# Shaping a minibinder against Fervidicoccus SRP19

A tryptophan, the second of an adjacent pair, sits in a loop of the signal recognition particle 19 kDa protein (SRP19) from Fervidicoccus. It offers a broad aromatic face in a site otherwise rich in lysine and arginine. This protein is our target, and the binder is a helical miniprotein of 93 residues.

Target sequence: MESSRKFSGKKVVIYPSYLDSHLSRRMGRKVPLQLSIPKPSAREITLIAERLGLNPIVEQKKYPKRWWEDKERVVVGKVGSKRKTLLMIAAELKKSREQKASSEQ

Starting binder: SEEEEREEFRKGALEFLSDYIDHAFDDEDADPRLVAEQVDYKLENIERKAGDEMPESLRRKLRAIRRDFRREVRNNPGQDLESMKRFLRARLQ

The two are predicted to dock like this:
Amino acid sequence: MESSRKFSGKKVVIYPSYLDSHLSRRMGRKVPLQLSIPKPSAREITLIAERLGLNPIVEQKKYPKRWWEDKERVVVGKVGSKRKTLLMIAAELKKSREQKASSEQ
Amino acid sequence: SEEEEREEFRKGALEFLSDYIDHAFDDEDADPRLVAEQVDYKLENIERKAGDEMPESLRRKLRAIRRDFRREVRNNPGQDLESMKRFLRARLQ
């Protein structure tokens, strides 16, 4: 029987605010500004994580009427460390946004 | 009722903070001082956005937690992420 802790230690939680260029590091951004994008969504992060083979799961937290960001979060498979996983997703997400912006012209 | 709304607010806020604390300290490579700043900002932001909807007893509790946490971080500059997490969890109950 496999240990549940083994697989629990292999997941990381990604909040959209971690990747948001409108936020400072103090406000919750966890990647460099050059790897961030404005107002990322849990859906975008999920699509990128699927492309990268990270088996994403979207979780929605129900909080009373809060003016809080990040009502949704994406749980993904960990690649090395949380920081490495986050940077991988950020880079691909930014590339995806740039390609989409070019094609809409 | 008004009492039911206050209790729902309190329950939701405490659930949110418990969940937030569970994940705020989980980046083993993060600078503990930066994480402490992020946590302090988060607590301040919740109070600011809730405004008058936050019960006064909860507001006082959160302000006390923030004051105590800032002091703890200042007085223990070498402490690690796990000790910070433990400090906050002990005070949120």

Every structure and binding outcome here comes from computation, and nothing has been measured. Each mutant is made from the best design so far, called the incumbent, and is compared with it.

In the starting model, binder helix 1 lays F16 against target Y63 and pairs D19 with target K61 and R73. The following acidic loop meets target K78 and K82. Binder helix 2 runs from target R26 and M27 to the tryptophan, W68, and just beyond it binder E53 pairs with target R66.

## Around the target's aromatic loop

Under F9Y/F16H, the predicted affinity of the binder drops sharply. In the incumbent's helix 1, F9 grazes target P64 and F16 rests on target Y63. The mutant cannot be placed reliably, so its contacts are unknown. Both edits make a ring more polar, which may suit this nonpolar patch poorly, but their effects cannot be separated.

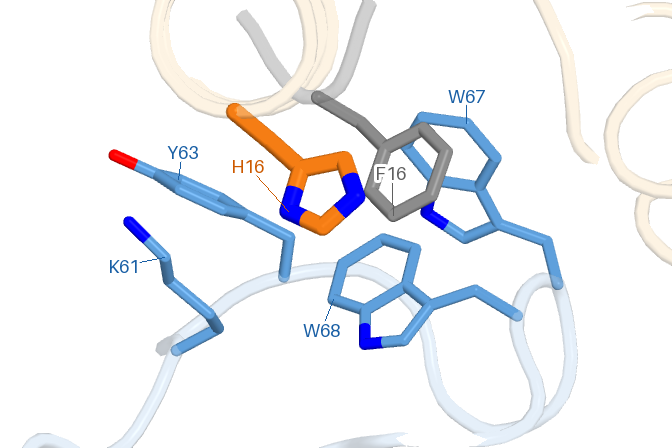
F16H is shown near target K61, Y63, W67 and W68, with the old side chain gray, the new one orange and the target's residues blue. The close-ups each come from a single predicted structure, whose polar contacts are dashed; the discussion ignores those that don't recur across predictions.

K49M, compared with the incumbent, is predicted to reduce affinity greatly. Binder K49, on helix 2, only brushes target W68, and the mutant has no dependable pose. Methionine keeps a long chain while removing the charge, but so light a contact does not explain so large a loss.

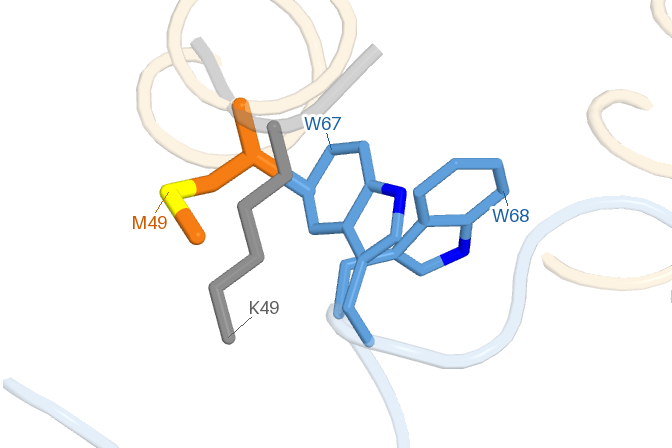
K49M is shown beside target W67 and W68.

Modelled binding after K42W/K49W is much worse than the incumbent's. Binder K42 has no lasting partner on the target, and K49 lies at the edge of target W68. With both replaced, no convincing complex emerges. The bulky rings may crowd this face of helix 2, or the lysine charges may be missed.

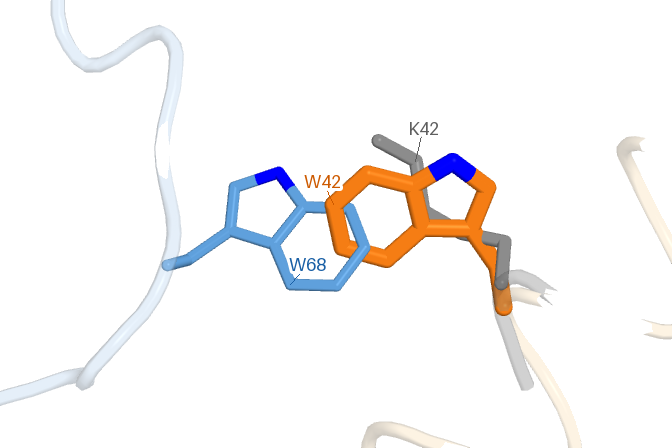
K42W is shown near target W68, with the mutant laid onto the earlier design's pose.

## Along the target's basic helices and nearby strand

Under D29S, computed affinity falls steeply. D29, in the binder's acidic loop, makes glancing contact with target S81 and R83, while the serine mutant finds no reliable position on the target. A negative charge near that arginine may be useful even without a steady salt bridge.

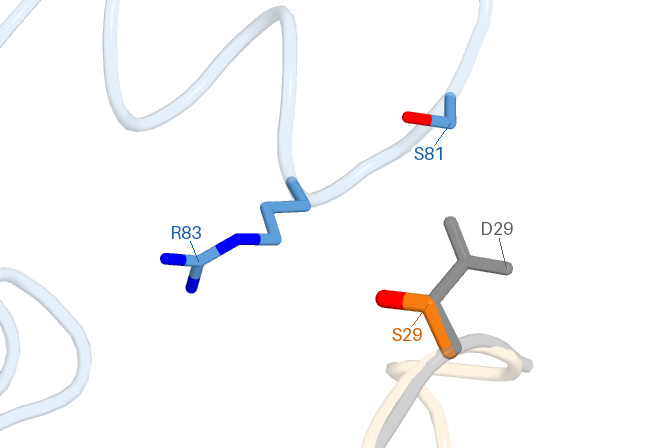
D29S is shown near target S81 and R83, with the mutant superimposed on the earlier design's pose.

Y41V is predicted to reduce affinity relative to the incumbent. Binder Y41 extends from helix 2 to lie against target R26 and M27. The mutant's placement is uncertain, but a short, branched valine probably cannot cover the surface that the ring does.

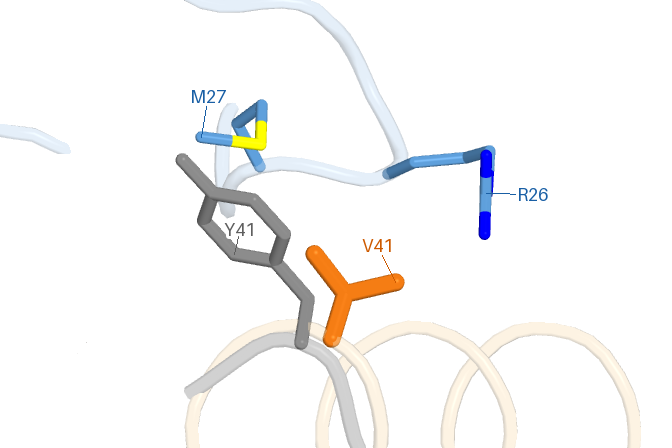
Y41V is shown with target R26 and M27.

Predicted binding after A13V/H23N is better than the incumbent's, and both helix 1 edits are carried forward. Binder A13 has no steady contact, whereas valine there reaches target W67. Binder N23 keeps the histidine's contact with the target's own V13, in a strand, and adds a backbone-mediated hydrogen bond with target K82. Binder K42 also settles against target E69. Added nonpolar contact and a smaller polar side chain could each help, so neither edit gets sole credit.

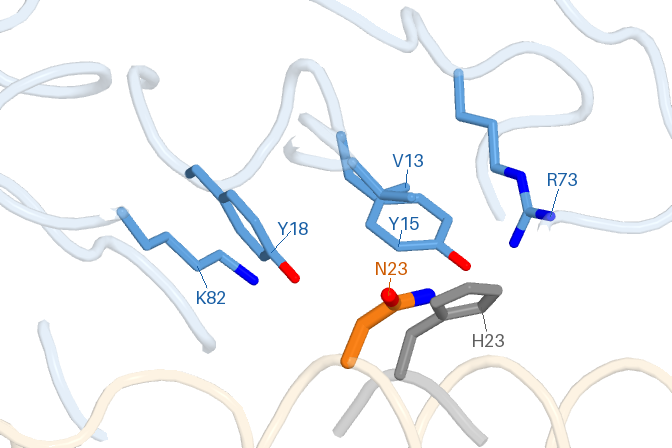
H23N is shown among target V13, Y15, Y18, R73 and K82.

Under E37D/Q38E, predicted affinity moves upward, making this mutant the incumbent. On binder helix 2, E37 only skims target R26, but the shorter D37 forms a salt bridge with it. Binder Q38 leans on target R26 and hydrogen-bonds to target K30 and the R25 backbone. E38 trades these contacts for a salt bridge with K30.

Elsewhere, binder E15 comes against target Y63, and binder D27 eases away from target K82. The likely lesson of the pair is that well-placed carboxylates suit this basic stretch.

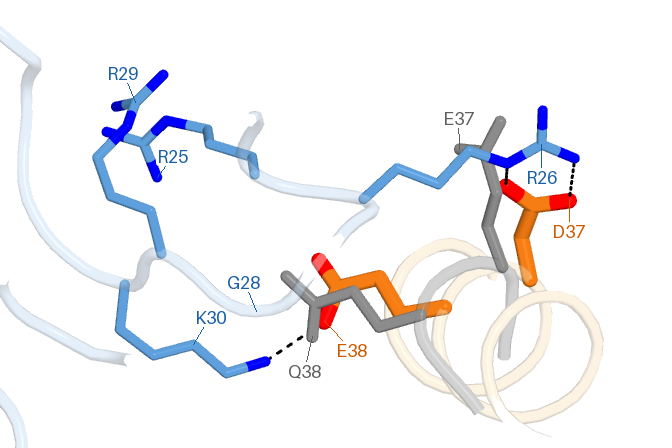
E37D and Q38E are shown along target R25, R26, R29 and K30.

## The binder's first helix and acidic loop

S18D/D27Y, set against the incumbent, is predicted to weaken binding. Binder position 18 has no steady contact before or after. In the loop, D27 lightly touches target K82 and R83, while Y27 spreads across target K30, K82, R83 and L86. Backbone hydrogen bonds appear nearby, but binder E28 loses its salt bridge to target K78 and binder E15 leaves target Y63. New contacts in one place can come at the expense of others.

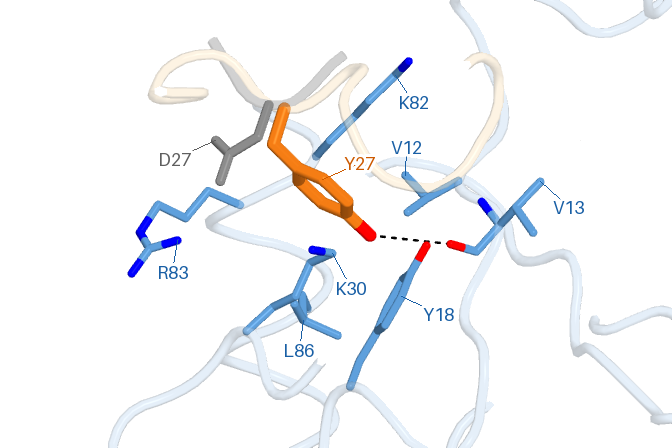
D27Y is shown among target Y18, K30, K82, R83 and L86.

Computed binding after E8V/E15M is far poorer than the incumbent's. The new helix 1 residues do much as the old ones did: V8 grazes target P64, and M15 lies on target Y63. Binder F9, however, loses its packing against target P64. Removing these acids may also weaken attraction to a basic target, a cost that close contacts would not reveal.

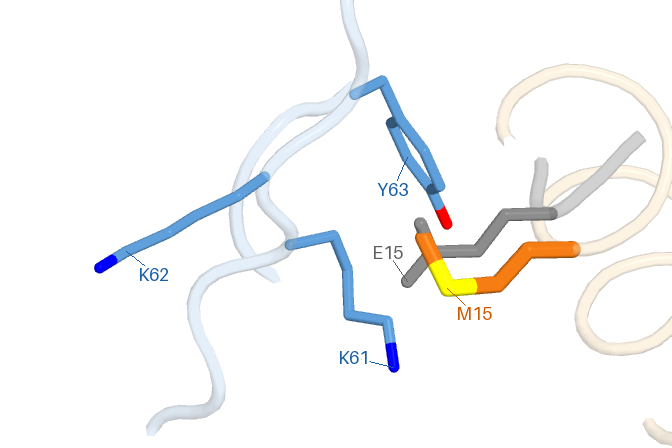
E15M is shown beside target K61, K62 and Y63.

Under D27Q/D29E, expected affinity moves far downward. The incumbent's aspartates sit at the fringe of target S81, K82 and R83, and the mutant yields no trustworthy pose. Lost charge at binder position 27 or extra length at 29 could be responsible, but there are no new contacts to tell us which.

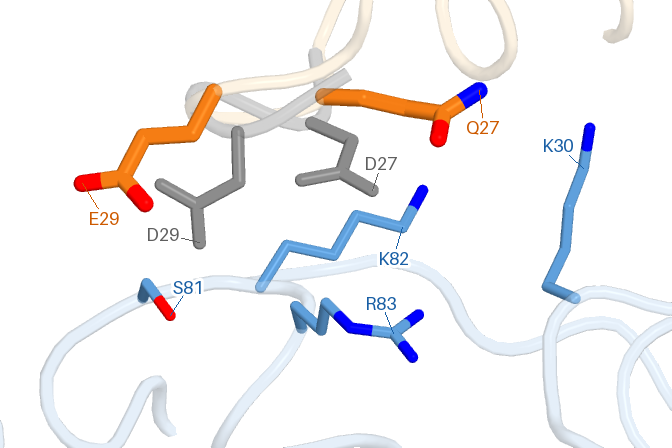
D27Q and D29E are shown near target K30, S81, K82 and R83, with the mutant laid onto the earlier design's pose.

D27Y alone is predicted to reduce affinity compared with the incumbent. The ring replaces the aspartate's light touch with packing against target K30, R83 and L86, and binder D37 presses onto target R26. Again binder E28 loses target K78 and binder E15 loses target Y63. The tyrosine is therefore enough to cause these losses, perhaps because its bulk changes how the loop sits.

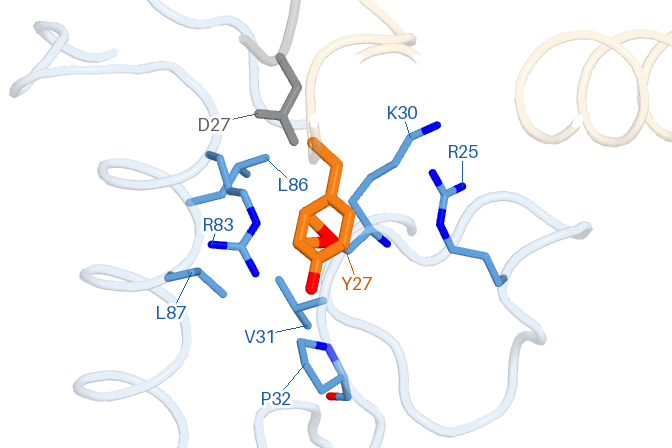
D27Y is shown near target K30, R83 and L86, with the old binder laid onto the new pose.

Modelled binding after S18D/S57D is much weaker than the incumbent's. Binder D18 gains a salt bridge to target R5 where serine had no partner, while position 57, on helix 3, stays out of contact. Binder V13 and F16 leave target W67 and Y63, respectively, for W68, and binder F9 loses target P64. The new bridge may draw helix 1 out of its usual fit on the aromatic loop.

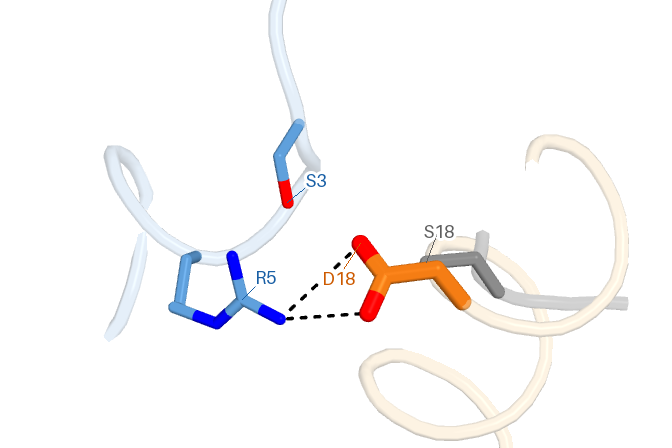
S18D is shown with target S3 and R5.

Under S18D alone, predicted affinity declines. The serine has no steady contact, and this time the aspartate merely brushes target R5. Binder D19 gains a hydrogen bond to target Y15, while binder E15 leaves target Y63. These small changes offer no clear explanation, though aspartate is generally a poor residue for the middle of a helix.

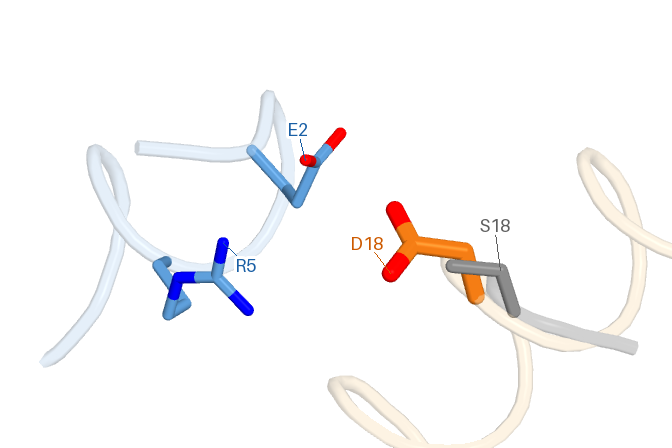
S18D is shown with target E2 and R5.

## The salt bridges and their neighbors

E28Q/D37E is predicted to cut affinity far below the incumbent's. Binder E28 bridges to target K78, rests on S81 and hydrogen-bonds to the K82 backbone, and Q28 holds none of these. Binder E37 likewise loses the bridge that D37 makes to target R26. Both edits look conservative, yet the contacts suggest that charge matters at 28 and length at 37. Their shares of the loss are unknown.

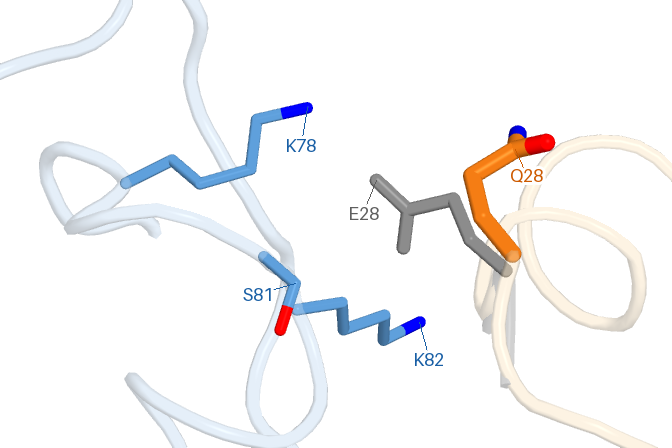
E28Q is shown with target K78, S81 and K82.

Computed binding after D37T/E53G is far worse than the incumbent's. Binder D37 and E53 form salt bridges with target R26 and R66, respectively, and neither replacement keeps a steady contact. Binder Y41 also slips off target M27. New contacts with target Y15 and K82 apparently cannot make up for the missing charge pairs.

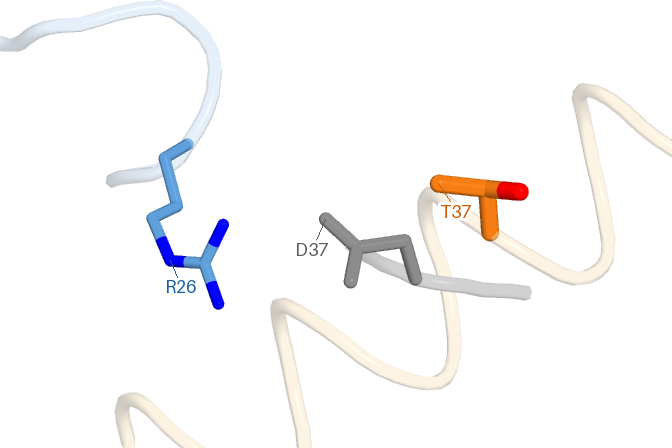
D37T is shown beside target R26.

Under D27M, predicted affinity rises, and the mutant becomes the incumbent. Where aspartate only grazes target K82 and R83, binder M27 lies against both and reaches target K30. Binder D29 now packs against target R83 and forms a salt bridge with it, although binder E15 leaves target Y63.

Lysine and arginine carry their charges on long hydrocarbon stems. Flexible methionine plausibly fits among those stems, and unlike tyrosine it leaves the bridge from binder E28 to target K78 intact.

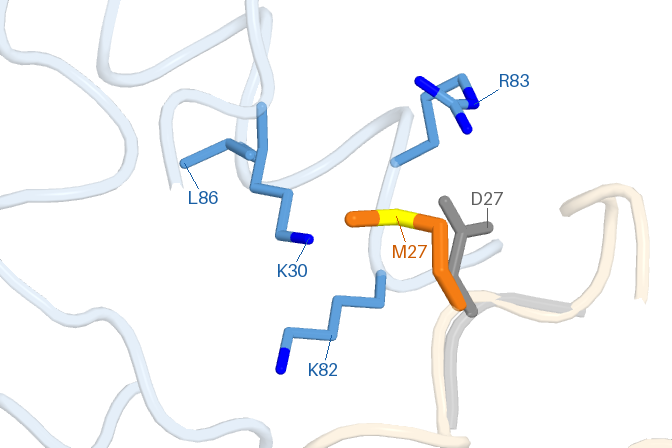
D27M is shown among target K30, K82, R83 and L86.

M27Y/V39A, compared with the incumbent, is predicted to reduce affinity severely. Binder Y27 keeps the methionine's partners and adds target Y18 and L86, while position 39 on helix 2 has no steady contact either way. Helix 1 suffers: binder V13 loses target W67, F16 loses target E69, and D19 loses its hydrogen bond to target Y63. The rigid ring may again disturb distant contacts, and alanine may give the binder's fold less support.

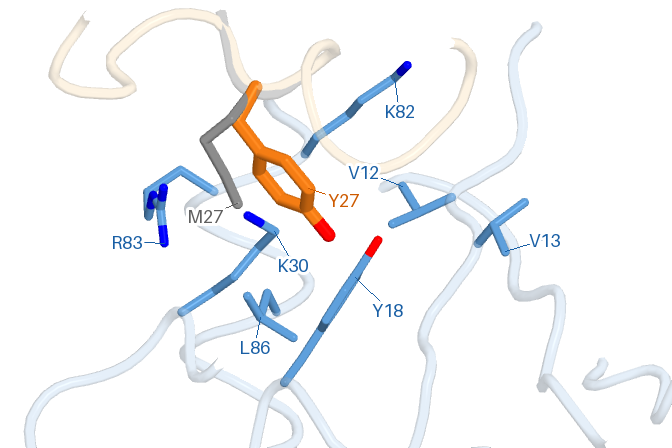
M27Y is shown among target Y18, K30, K82, R83 and L86.

Expected binding after S18D/E38Q is much worse than the incumbent's. Binder position 18, previously unpaired, bridges to target R5. Binder Q38 exchanges the salt bridge with target K30 for hydrogen bonds to K30 and the R25 backbone, plus contact with R26. The whole binder shifts, and its V13 and F16 come off target W67. Since S18D is unfavorable alone, the lost charge at 38 cannot take all the blame.

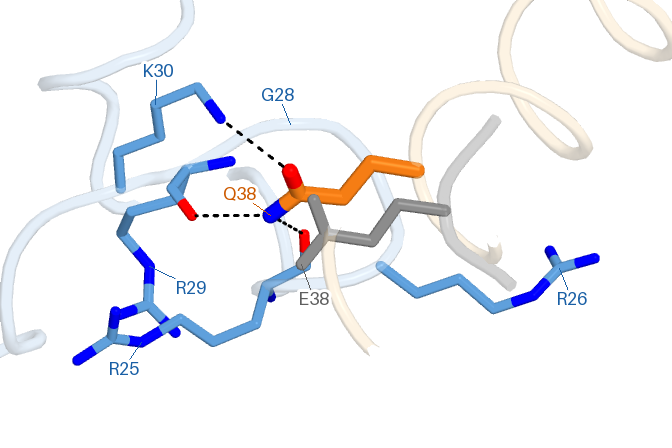
E38Q is shown along target R25, R26, R29 and K30.

Under V39A/R89E, modelled affinity falls a long way. Neither binder position, on helices 2 and 4, has a steady target contact before or after. Even so, the binder's loop loosens, with D26, M27 and D29 losing their packing on target K82, K30 and R83, respectively. An indirect effect through the fold is possible, but the contacts do not establish a cause.

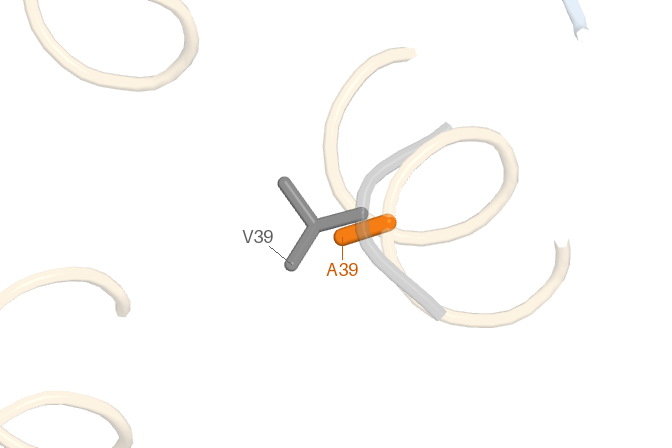
V39A is shown with no target residue close enough to be drawn.

## The whole interface

The best design overall carries A13V/H23N/D27M/E37D/Q38E and is predicted to bind far better than the starting binder.

Its sequence: SEEEEREEFRKGVLEFLSDYIDNAFDMEDADPRLVADEVDYKLENIERKAGDEMPESLRRKLRAIRRDFRREVRNNPGQDLESMKRFLRARLQ

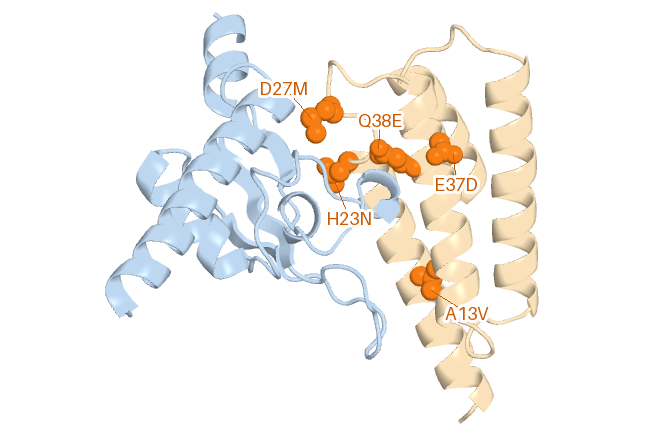
The whole final complex is shown with the target pale blue, the binder pale orange and the side chains that differ from the start as orange spheres.

At the target's aromatic loop, the predictions favor nonpolar side chains on binder helix 1: F9, V13 and F16 together cover target Y63, P64 and W67. Polar residues follow them, with binder D19 engaging target K61 and Y63, and binder N23 meeting target V13 and Y15. On helix 2, I46 and K49 lie against target W68, K42 pairs with target E69, and Y41 rests on target R26. Single edits favor keeping the lysine at 49 and the tyrosine at 41.

Across the basic surface, the models favor acids of suitable reach. Binder D26, E28, D29, D37, E38 and E53 pair with target K82, K78, R83, R26, K30 and R66, respectively. Amid these charges, binder position 27 does best with flexible, nonpolar methionine.

The predictions argue against tyrosine at binder position 27, aspartate at 18 and removal of the paired acids. Less certainly, because the edits came in combinations, they disfavor more polar rings at 9 and 16, tryptophans at 42 and 49, nonpolar replacements for E8 and E15, and alanine at 39. They tend to reward a new contact when the aromatic packing and salt bridges around it survive.